A tryptophan at the end of a proline-rich loop marked the binding site on the target, a peptidase C39 domain-containing protein from Comamonadaceae. Neighbouring strands added a tyrosine, an arginine and several nonpolar side chains.

Target sequence: MLHSYHCHPRISAGMHGPMLGNQRLHVRQGEVDATCGYHCVLMALMVLGQVRRNALIWDTRDVRLQALRKVAQRYYFDGCEVQELQQQLAPYAEQVHCKELRSRVAERTLDALADGKLCLVCFSTERYMHWVLAVGLRFEAEEPADLLVLDPAMAPIPLVPWNAMLTGWASKQPRRVVAMLSERVNIDAVLVLSPVMQAQEGE

Starting minibinder, 84 residues: SLLKGNYPPGQVKWAEKLIEKMMVKFNKIFDDWAEENGGTEPSREMAEIFKDYVLSQLVKAGYRFLEDPDFTRADLIARAEEIV

Backbone model:
């Protein structure tokens, strides 16, 4: 079995998991909240150079981040849908293009990640709905097969620039694989994120 | 063989030996990680994925060593140790 891996070029890894230079990328949601979407938006904005980790830790004068957080806190216990994540991203619209995929979702997600973009992916089971940030691809025999993701509900992994996988993506039988479970999921939504200049070239 | 192609056999042998030595260390790191997560089937599956990922990165560095005349044995050792 021949596998190769493609991850967003800004993301590296260290002993604390995913890194942007010397900055830790991974932000982890709490055990009793529904803030997975918010944390994925934060990580995406960090990768796209719009937010630094220090701003997440301290009270800051970053008005765009303040506006994002004001939207996010309204959904702390209920979780976010596509519209609420788009609202969180709205303060960044001049720098970050956000597009919901409405057709050929599986194929267009693979194309976006191969092109160096990021994808916010919502999936569900009978018991829950969850958001992850797709940052790359695993190839099987030189064909894109699986998504490499940052899952905010899980801890970062030493030496690895992601912490989970959506396997079976290319075969349209997606599975969430993390340390404590591997299960079939239904894909509910995909939002493609890119710098405004890259989106113009790739549209 | 980890490094396939028309390359000098002595350089291939040296690079593959280094990669295998580093993988002994990394395999232990990820096996220990799986045990810290309860040693469950999903944690072992993920550990195998992580081992495969790190191996793929070392193999990529090995090909760079074989193909780039400015990338020396010392550079490959340093790159392999940076993953730690």

All structures, and every gain, loss or tie in binding described here, were estimated by computation rather than measured. The binder met the target mainly through its first two helices. Each design was made from and compared with the template, the best sequence up to that point.

## Design 1: I49L and D52L

In binder helix 2, I49 lay against target W162 and M165, while D52 hydrogen-bonded to target Y5. Bearing I49L and D52L, the binder was predicted to bind far less strongly. No reliable complex emerged, although leucine at 52 could not have kept the side-chain hydrogen bond.

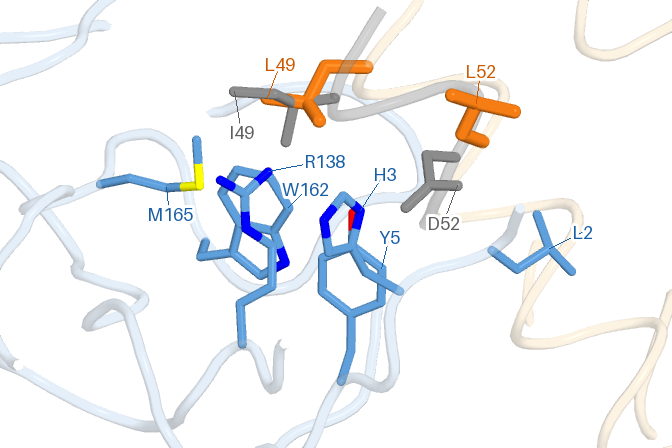
I49L and D52L near target Y5, W162 and M165, with old side chains gray, new ones orange and target residues blue. In every panel, a dashed line is a polar contact in that particular model; a bond that most other predictions lack is treated as absent in the text.

## Design 2: M46W and D52I

Binder M46, also in helix 2, contacted target A164, V177 and V178, and D52 engaged Y5. Predicted binding by the M46W/D52I variant trailed far behind that of the template. Its placement was uncertain; crowding by tryptophan or loss of the polar aspartate may have been responsible.

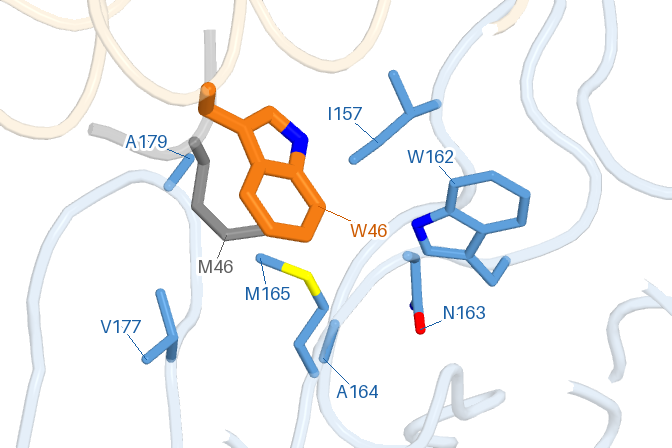
M46W beside target W162, A164 and V177.

## Design 3: N37Y and I49K

N37 in binder helix 1 touched target A179, and I49 covered W162 and M165. By the model's reckoning, the N37Y/I49K variant was a much weaker binder. It had no dependable pose, but a positive lysine near target R138 and a bulky tyrosine at 37 were both plausible liabilities.

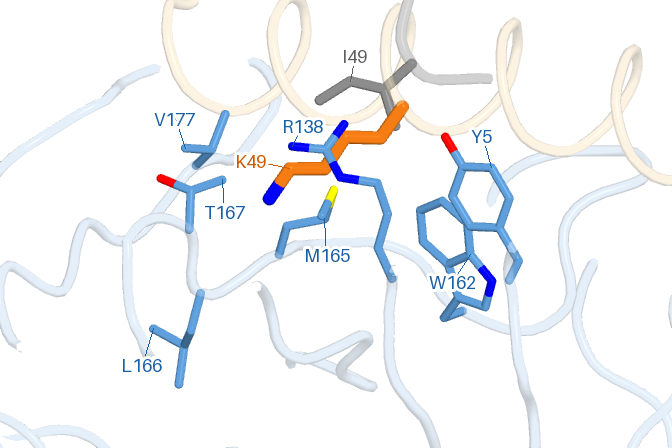
I49K, laid onto the template's pose, near target R138, W162 and M165.

## Design 4: F30I and Y53Q

Binder F30 in helix 1 met target V160, while Y53 in helix 2 spanned Y5, V160, P161 and W162. With F30I and Y53Q, binding was expected to be far poorer. The binder could not be placed confidently, perhaps because two aromatic surfaces had been removed from a largely nonpolar interface.

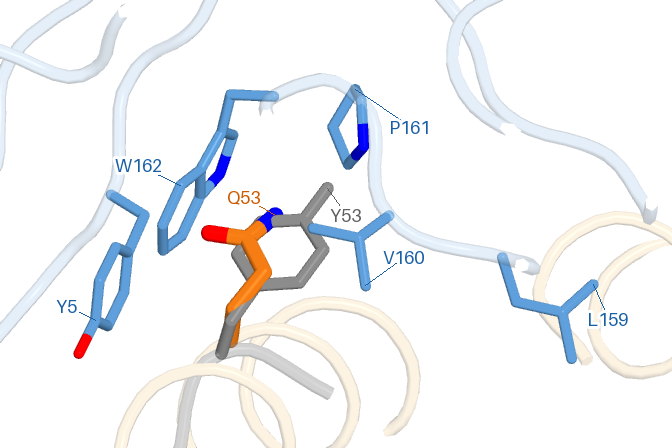
Y53Q among target Y5, V160, P161 and W162.

## Design 5: P42A and M46L

At the start of helix 2, binder P42 rested on target M180 and L181, with M46 on A164, V177 and V178. In predicted binding, P42A with M46L was neither a gain nor a loss, and the template was kept. A42 retained L181 and L46 retained both valines, suggesting that these nonpolar contacts sufficed.

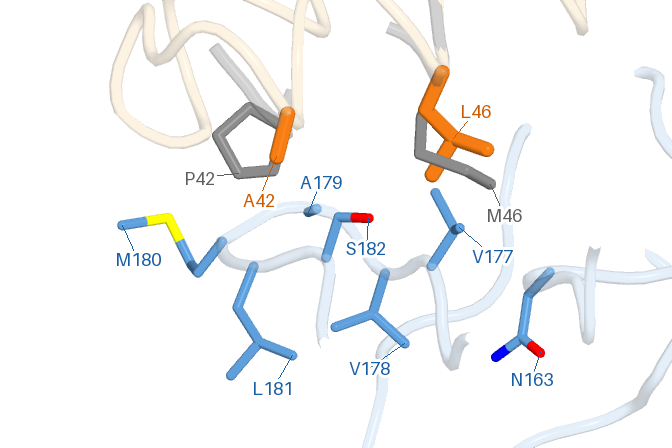
M46L and P42A alongside target V177, V178, M180 and L181.

## Design 6: S43A and F50A

In helix 2, binder S43 shared a backbone hydrogen bond with target A179, and F50 pressed against I157, V160 and W162. The S43A/F50A variant bound far better in the prediction and became the template.

A43 kept the backbone bond, which needed no hydroxyl. A50 only grazed the target, while binder I29 and W33 gained contacts with target L159 and P158, respectively. Removing the ring may have let helix 1 settle against the loop, although neither substitution was tested alone.

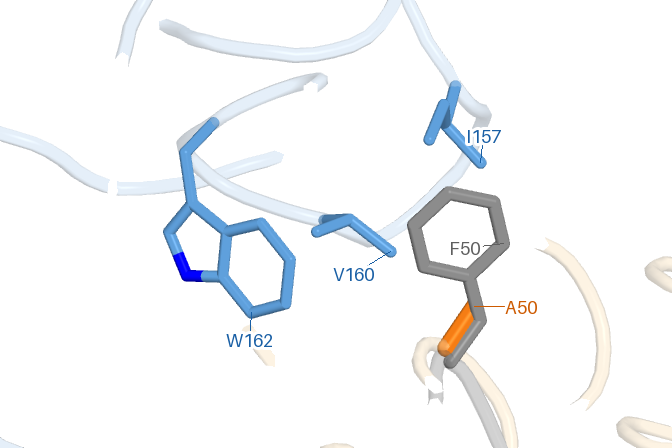
F50A facing target I157, V160 and W162.

## Design 7: W33D and Y53Q

Binder W33 lay across target I157, P158 and A179, and Y53 bridged Y5 and the loop around P161. Bearing W33D and Y53Q, the binder was computed to bind much less strongly. No trustworthy pose resulted, plausibly because smaller, polar groups could not replace two broad rings.

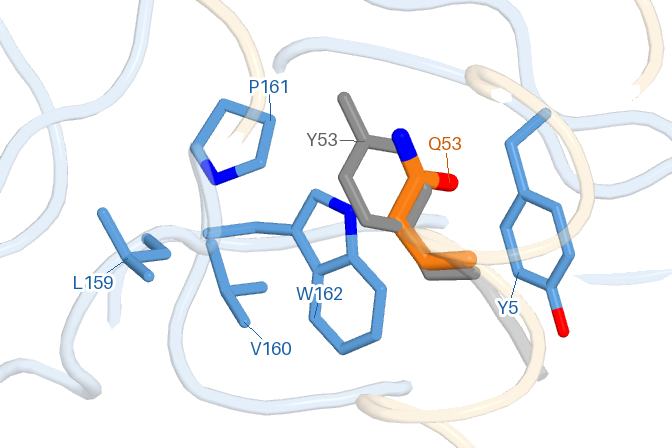
Y53Q near target Y5, P161 and W162.

## Design 8: Y53V and Q57M

Binder Y53 contacted target Y5, V160, P161 and W162, whereas Q57, a turn further along, only brushed Y5. Modelled binding by the Y53V/Q57M variant fell far short of the template's. V53 kept Y5 and W162 but lost V160 and P161, and M57 scarcely reached the loop. Valine was probably too short to fill the site.

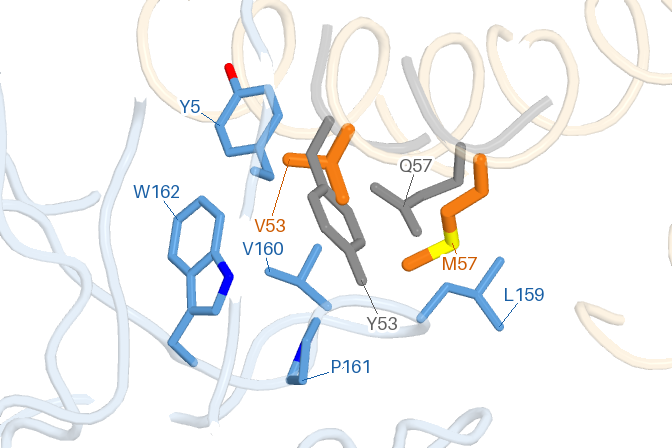
Y53V and Q57M with target Y5, L159, P161 and W162.

## Design 9: N37Q and M46L

In this template, binder N37 hardly reached target A179, and M46 sat on V177 and V178. By the model's reckoning, the N37Q/M46L variant was a stronger binder, and both substitutions were carried forward.

Q37 rested on A179, L46 kept both valines, and binder W33 and T40 gained hydrogen bonds to the target backbone at P156 and A179, respectively. Since M46L had been part of a neutral pair, glutamine's longer reach was the likelier, though unproven, cause.

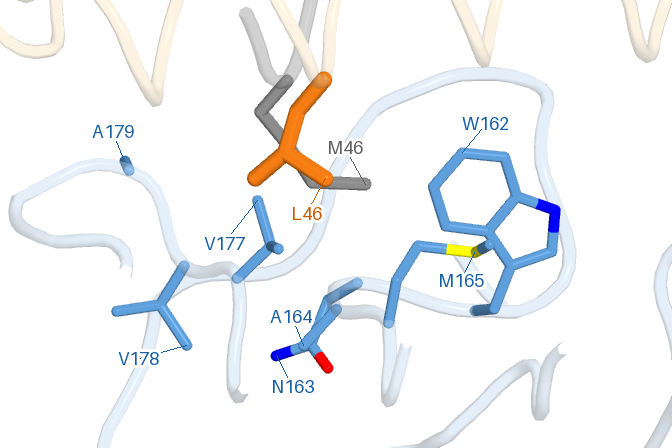
M46L beside target V177, V178 and A179.

## Design 10: F30L and P42G

Binder F30 now contacted target I157, L159 and V160, and P42 touched L181 and S182. With F30L and P42G, binding was expected to be comparable, so the template stood. L30 shifted to P158 and L159, and G42 formed a backbone hydrogen bond with A179, which binder W33 no longer touched. Gains and losses may have cancelled.

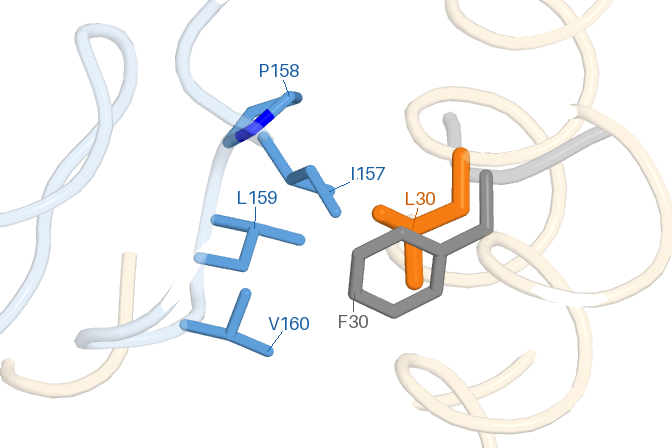
F30L against target I157, P158, L159 and V160.

## Design 11: A43L and Y53F

Binder A43 held the backbone bond to target A179, and Y53 occupied its site between Y5 and W162. In computed binding, A43L with Y53F was neither an advance nor a setback, and neither was retained. L43 lost the bond, while F53 preserved all of the tyrosine's packing partners, implying that the ring mattered more than its hydroxyl.

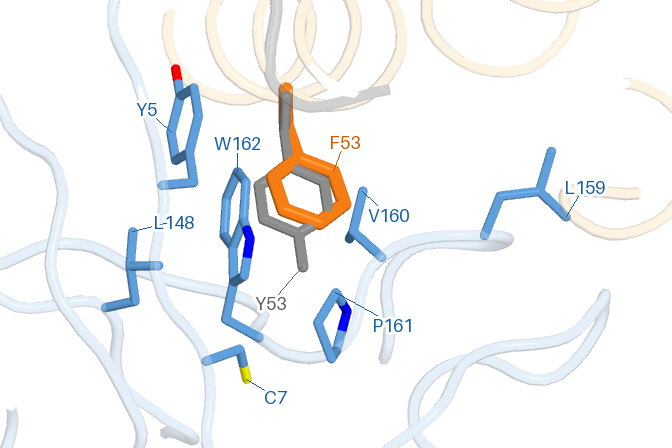
Y53F among target Y5, V160, P161 and W162.

## Design 12: A50L and Y53F

Binder A50 and Y53 both touched target W162, with Y53 also meeting Y5, V160 and P161. The A50L/Y53F variant bound worse, according to the prediction. L50 reached I157, V160 and W162, but F53 lost V160, and helix 1 lost contacts through I29 and F30. As Y53F had been tolerated before, bulk at 50 probably held that helix away.

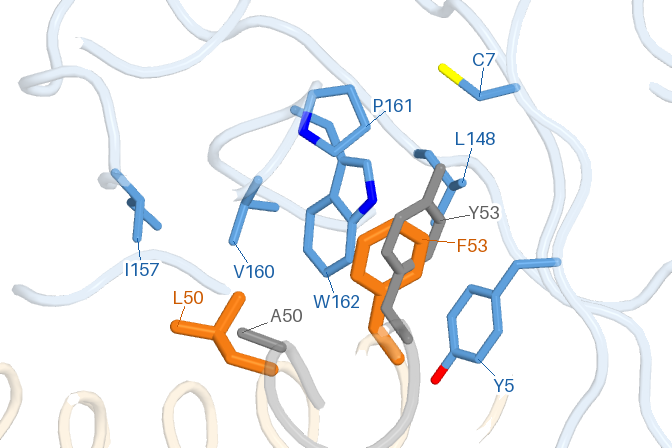
Y53F and A50L near target Y5, I157, V160 and W162.

## Design 13: F26A and F30L

In helix 1, binder F26 leaned on target L159, and F30 on I157, L159 and V160. Bearing F26A and F30L, the binder was predicted to bind more strongly, and it became the template.

A26 made only marginal contact with L159, L30 met P158, and binder A50 gained V160. Smaller side chains may have accommodated the loop better, but the contacts alone did not explain the gain.

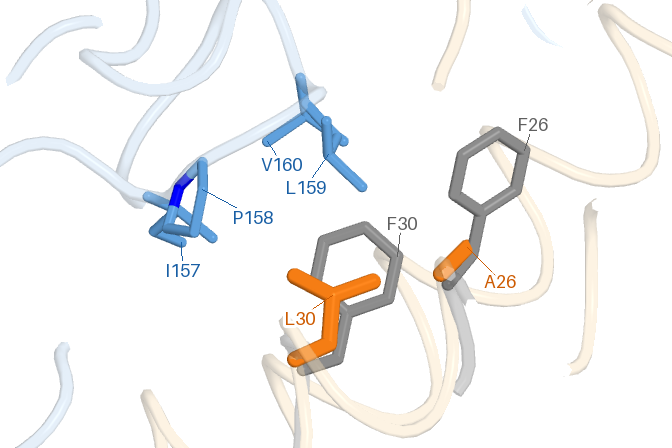
F30L and F26A along target I157, P158, L159 and V160.

## Design 14: L30W and I49F

Binder L30 touched target P158, and I49 lay on W162 and M165. Predicted binding by the L30W/I49F variant trailed that of the template. W30 hydrogen-bonded to the P158 backbone and F49 added R138 and T167, yet binder A50 lost V160 and W162. The larger rings may have propped the centre of the interface apart.

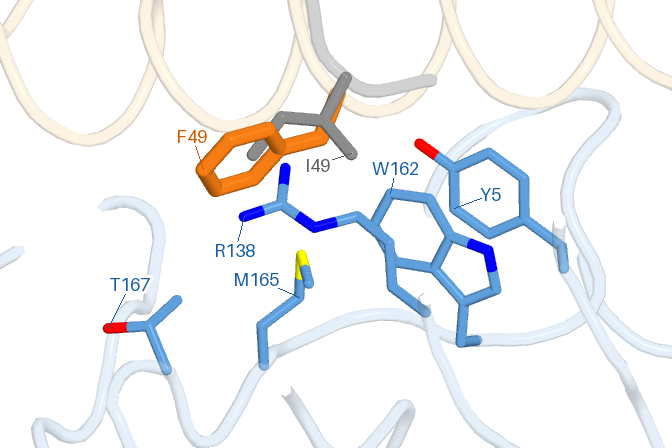
I49F beside target R138, W162, M165 and T167.

## Design 15: D52E and Y53L

Binder D52 hydrogen-bonded to target Y5, while Y53 contacted Y5, V160, P161 and W162. By the model's reckoning, the D52E/Y53L variant was a weaker binder. E52 bonded to both H3 and Y5, but L53 missed P161, and binder S56 lost Y5. Removal of the ring at 53 seemed the likelier cause.

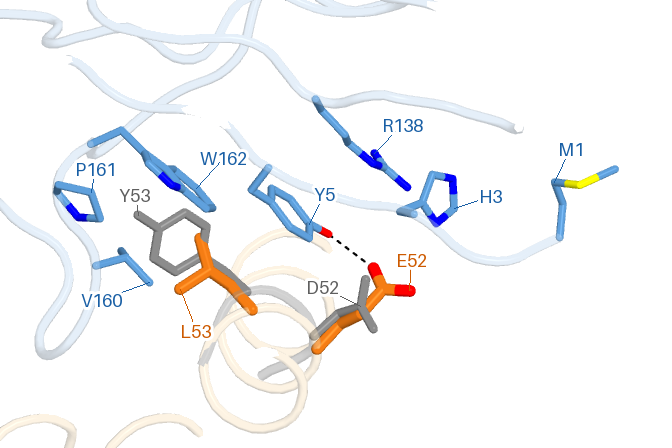
Y53L and D52E with target H3, Y5, P161 and W162.

## Design 16: Q37M and I49E

Binder Q37 rested on target A179, and I49 on W162 and M165. With Q37M and I49E, binding was expected to be comparable, and the template was unchanged. Both new residues kept those contacts, and E49 added a salt bridge to target R138 and a hydrogen bond to Y5. Binder D52 lost its own bond to Y5, which, with the cost of partly burying a charge, may have offset the gains.

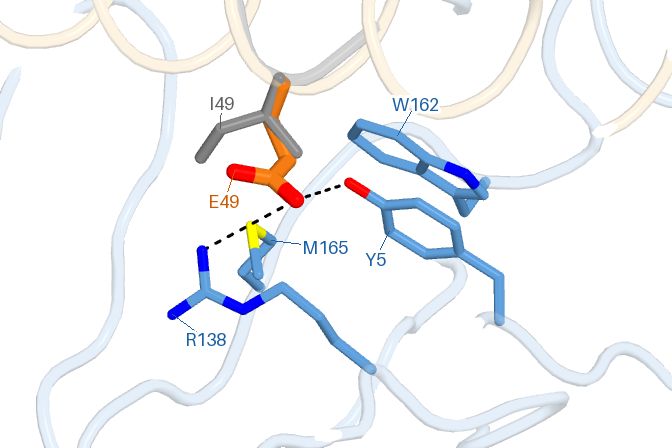
I49E near target Y5, R138, W162 and M165.

## The best design and the target's preferences

Design 13 ranked best overall, with far better predicted binding than the start and a confidently modelled interface. It carried F26A, F30L, N37Q, S43A, M46L and F50A.

Final sequence: SLLKGNYPPGQVKWAEKLIEKMMVKANKILDDWAEEQGGTEPARELAEIAKDYVLSQLVKAGYRFLEDPDFTRADLIARAEEIV

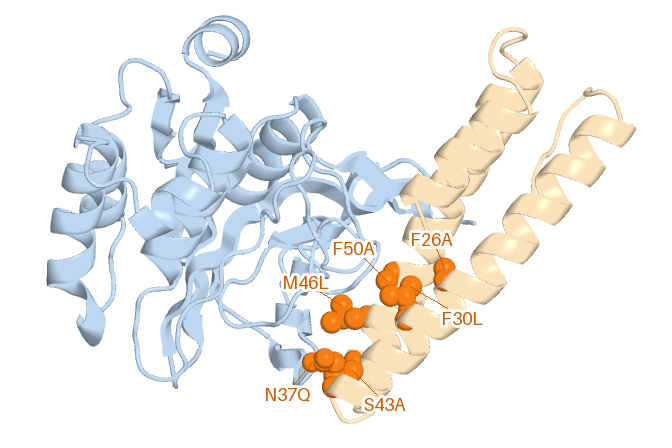
The final complex, with the target pale blue, the binder pale orange and side chains that differ from the start as orange spheres.

The predictions favored an aromatic ring at binder position 53, against target Y5, V160, P161 and W162, with a small alanine at 50 and a hydrogen-bonding acidic residue at 52. In helix 1, I29 and W33 covered the loop around target P158, and alanine at 26 with leucine at 30 was preferred to two phenylalanines. Binder Q37, T40 and the backbone of A43 held target A179. Leucine or methionine at 46 suited target V177 and V178, while 49 accepted isoleucine or, alongside Q37M, glutamate.

Because substitutions came in pairs, individual liabilities remained inferences. The predictions disfavored designs with nonaromatic residues at 53, nonpolar residues at 52, bulk at 50, aspartate at 33, tryptophan at 30 or 46, and lysine or phenylalanine at 49. Overall, they favored aromatic anchors at 33 and 53, surrounded by side chains small enough to let both helices meet the target loop.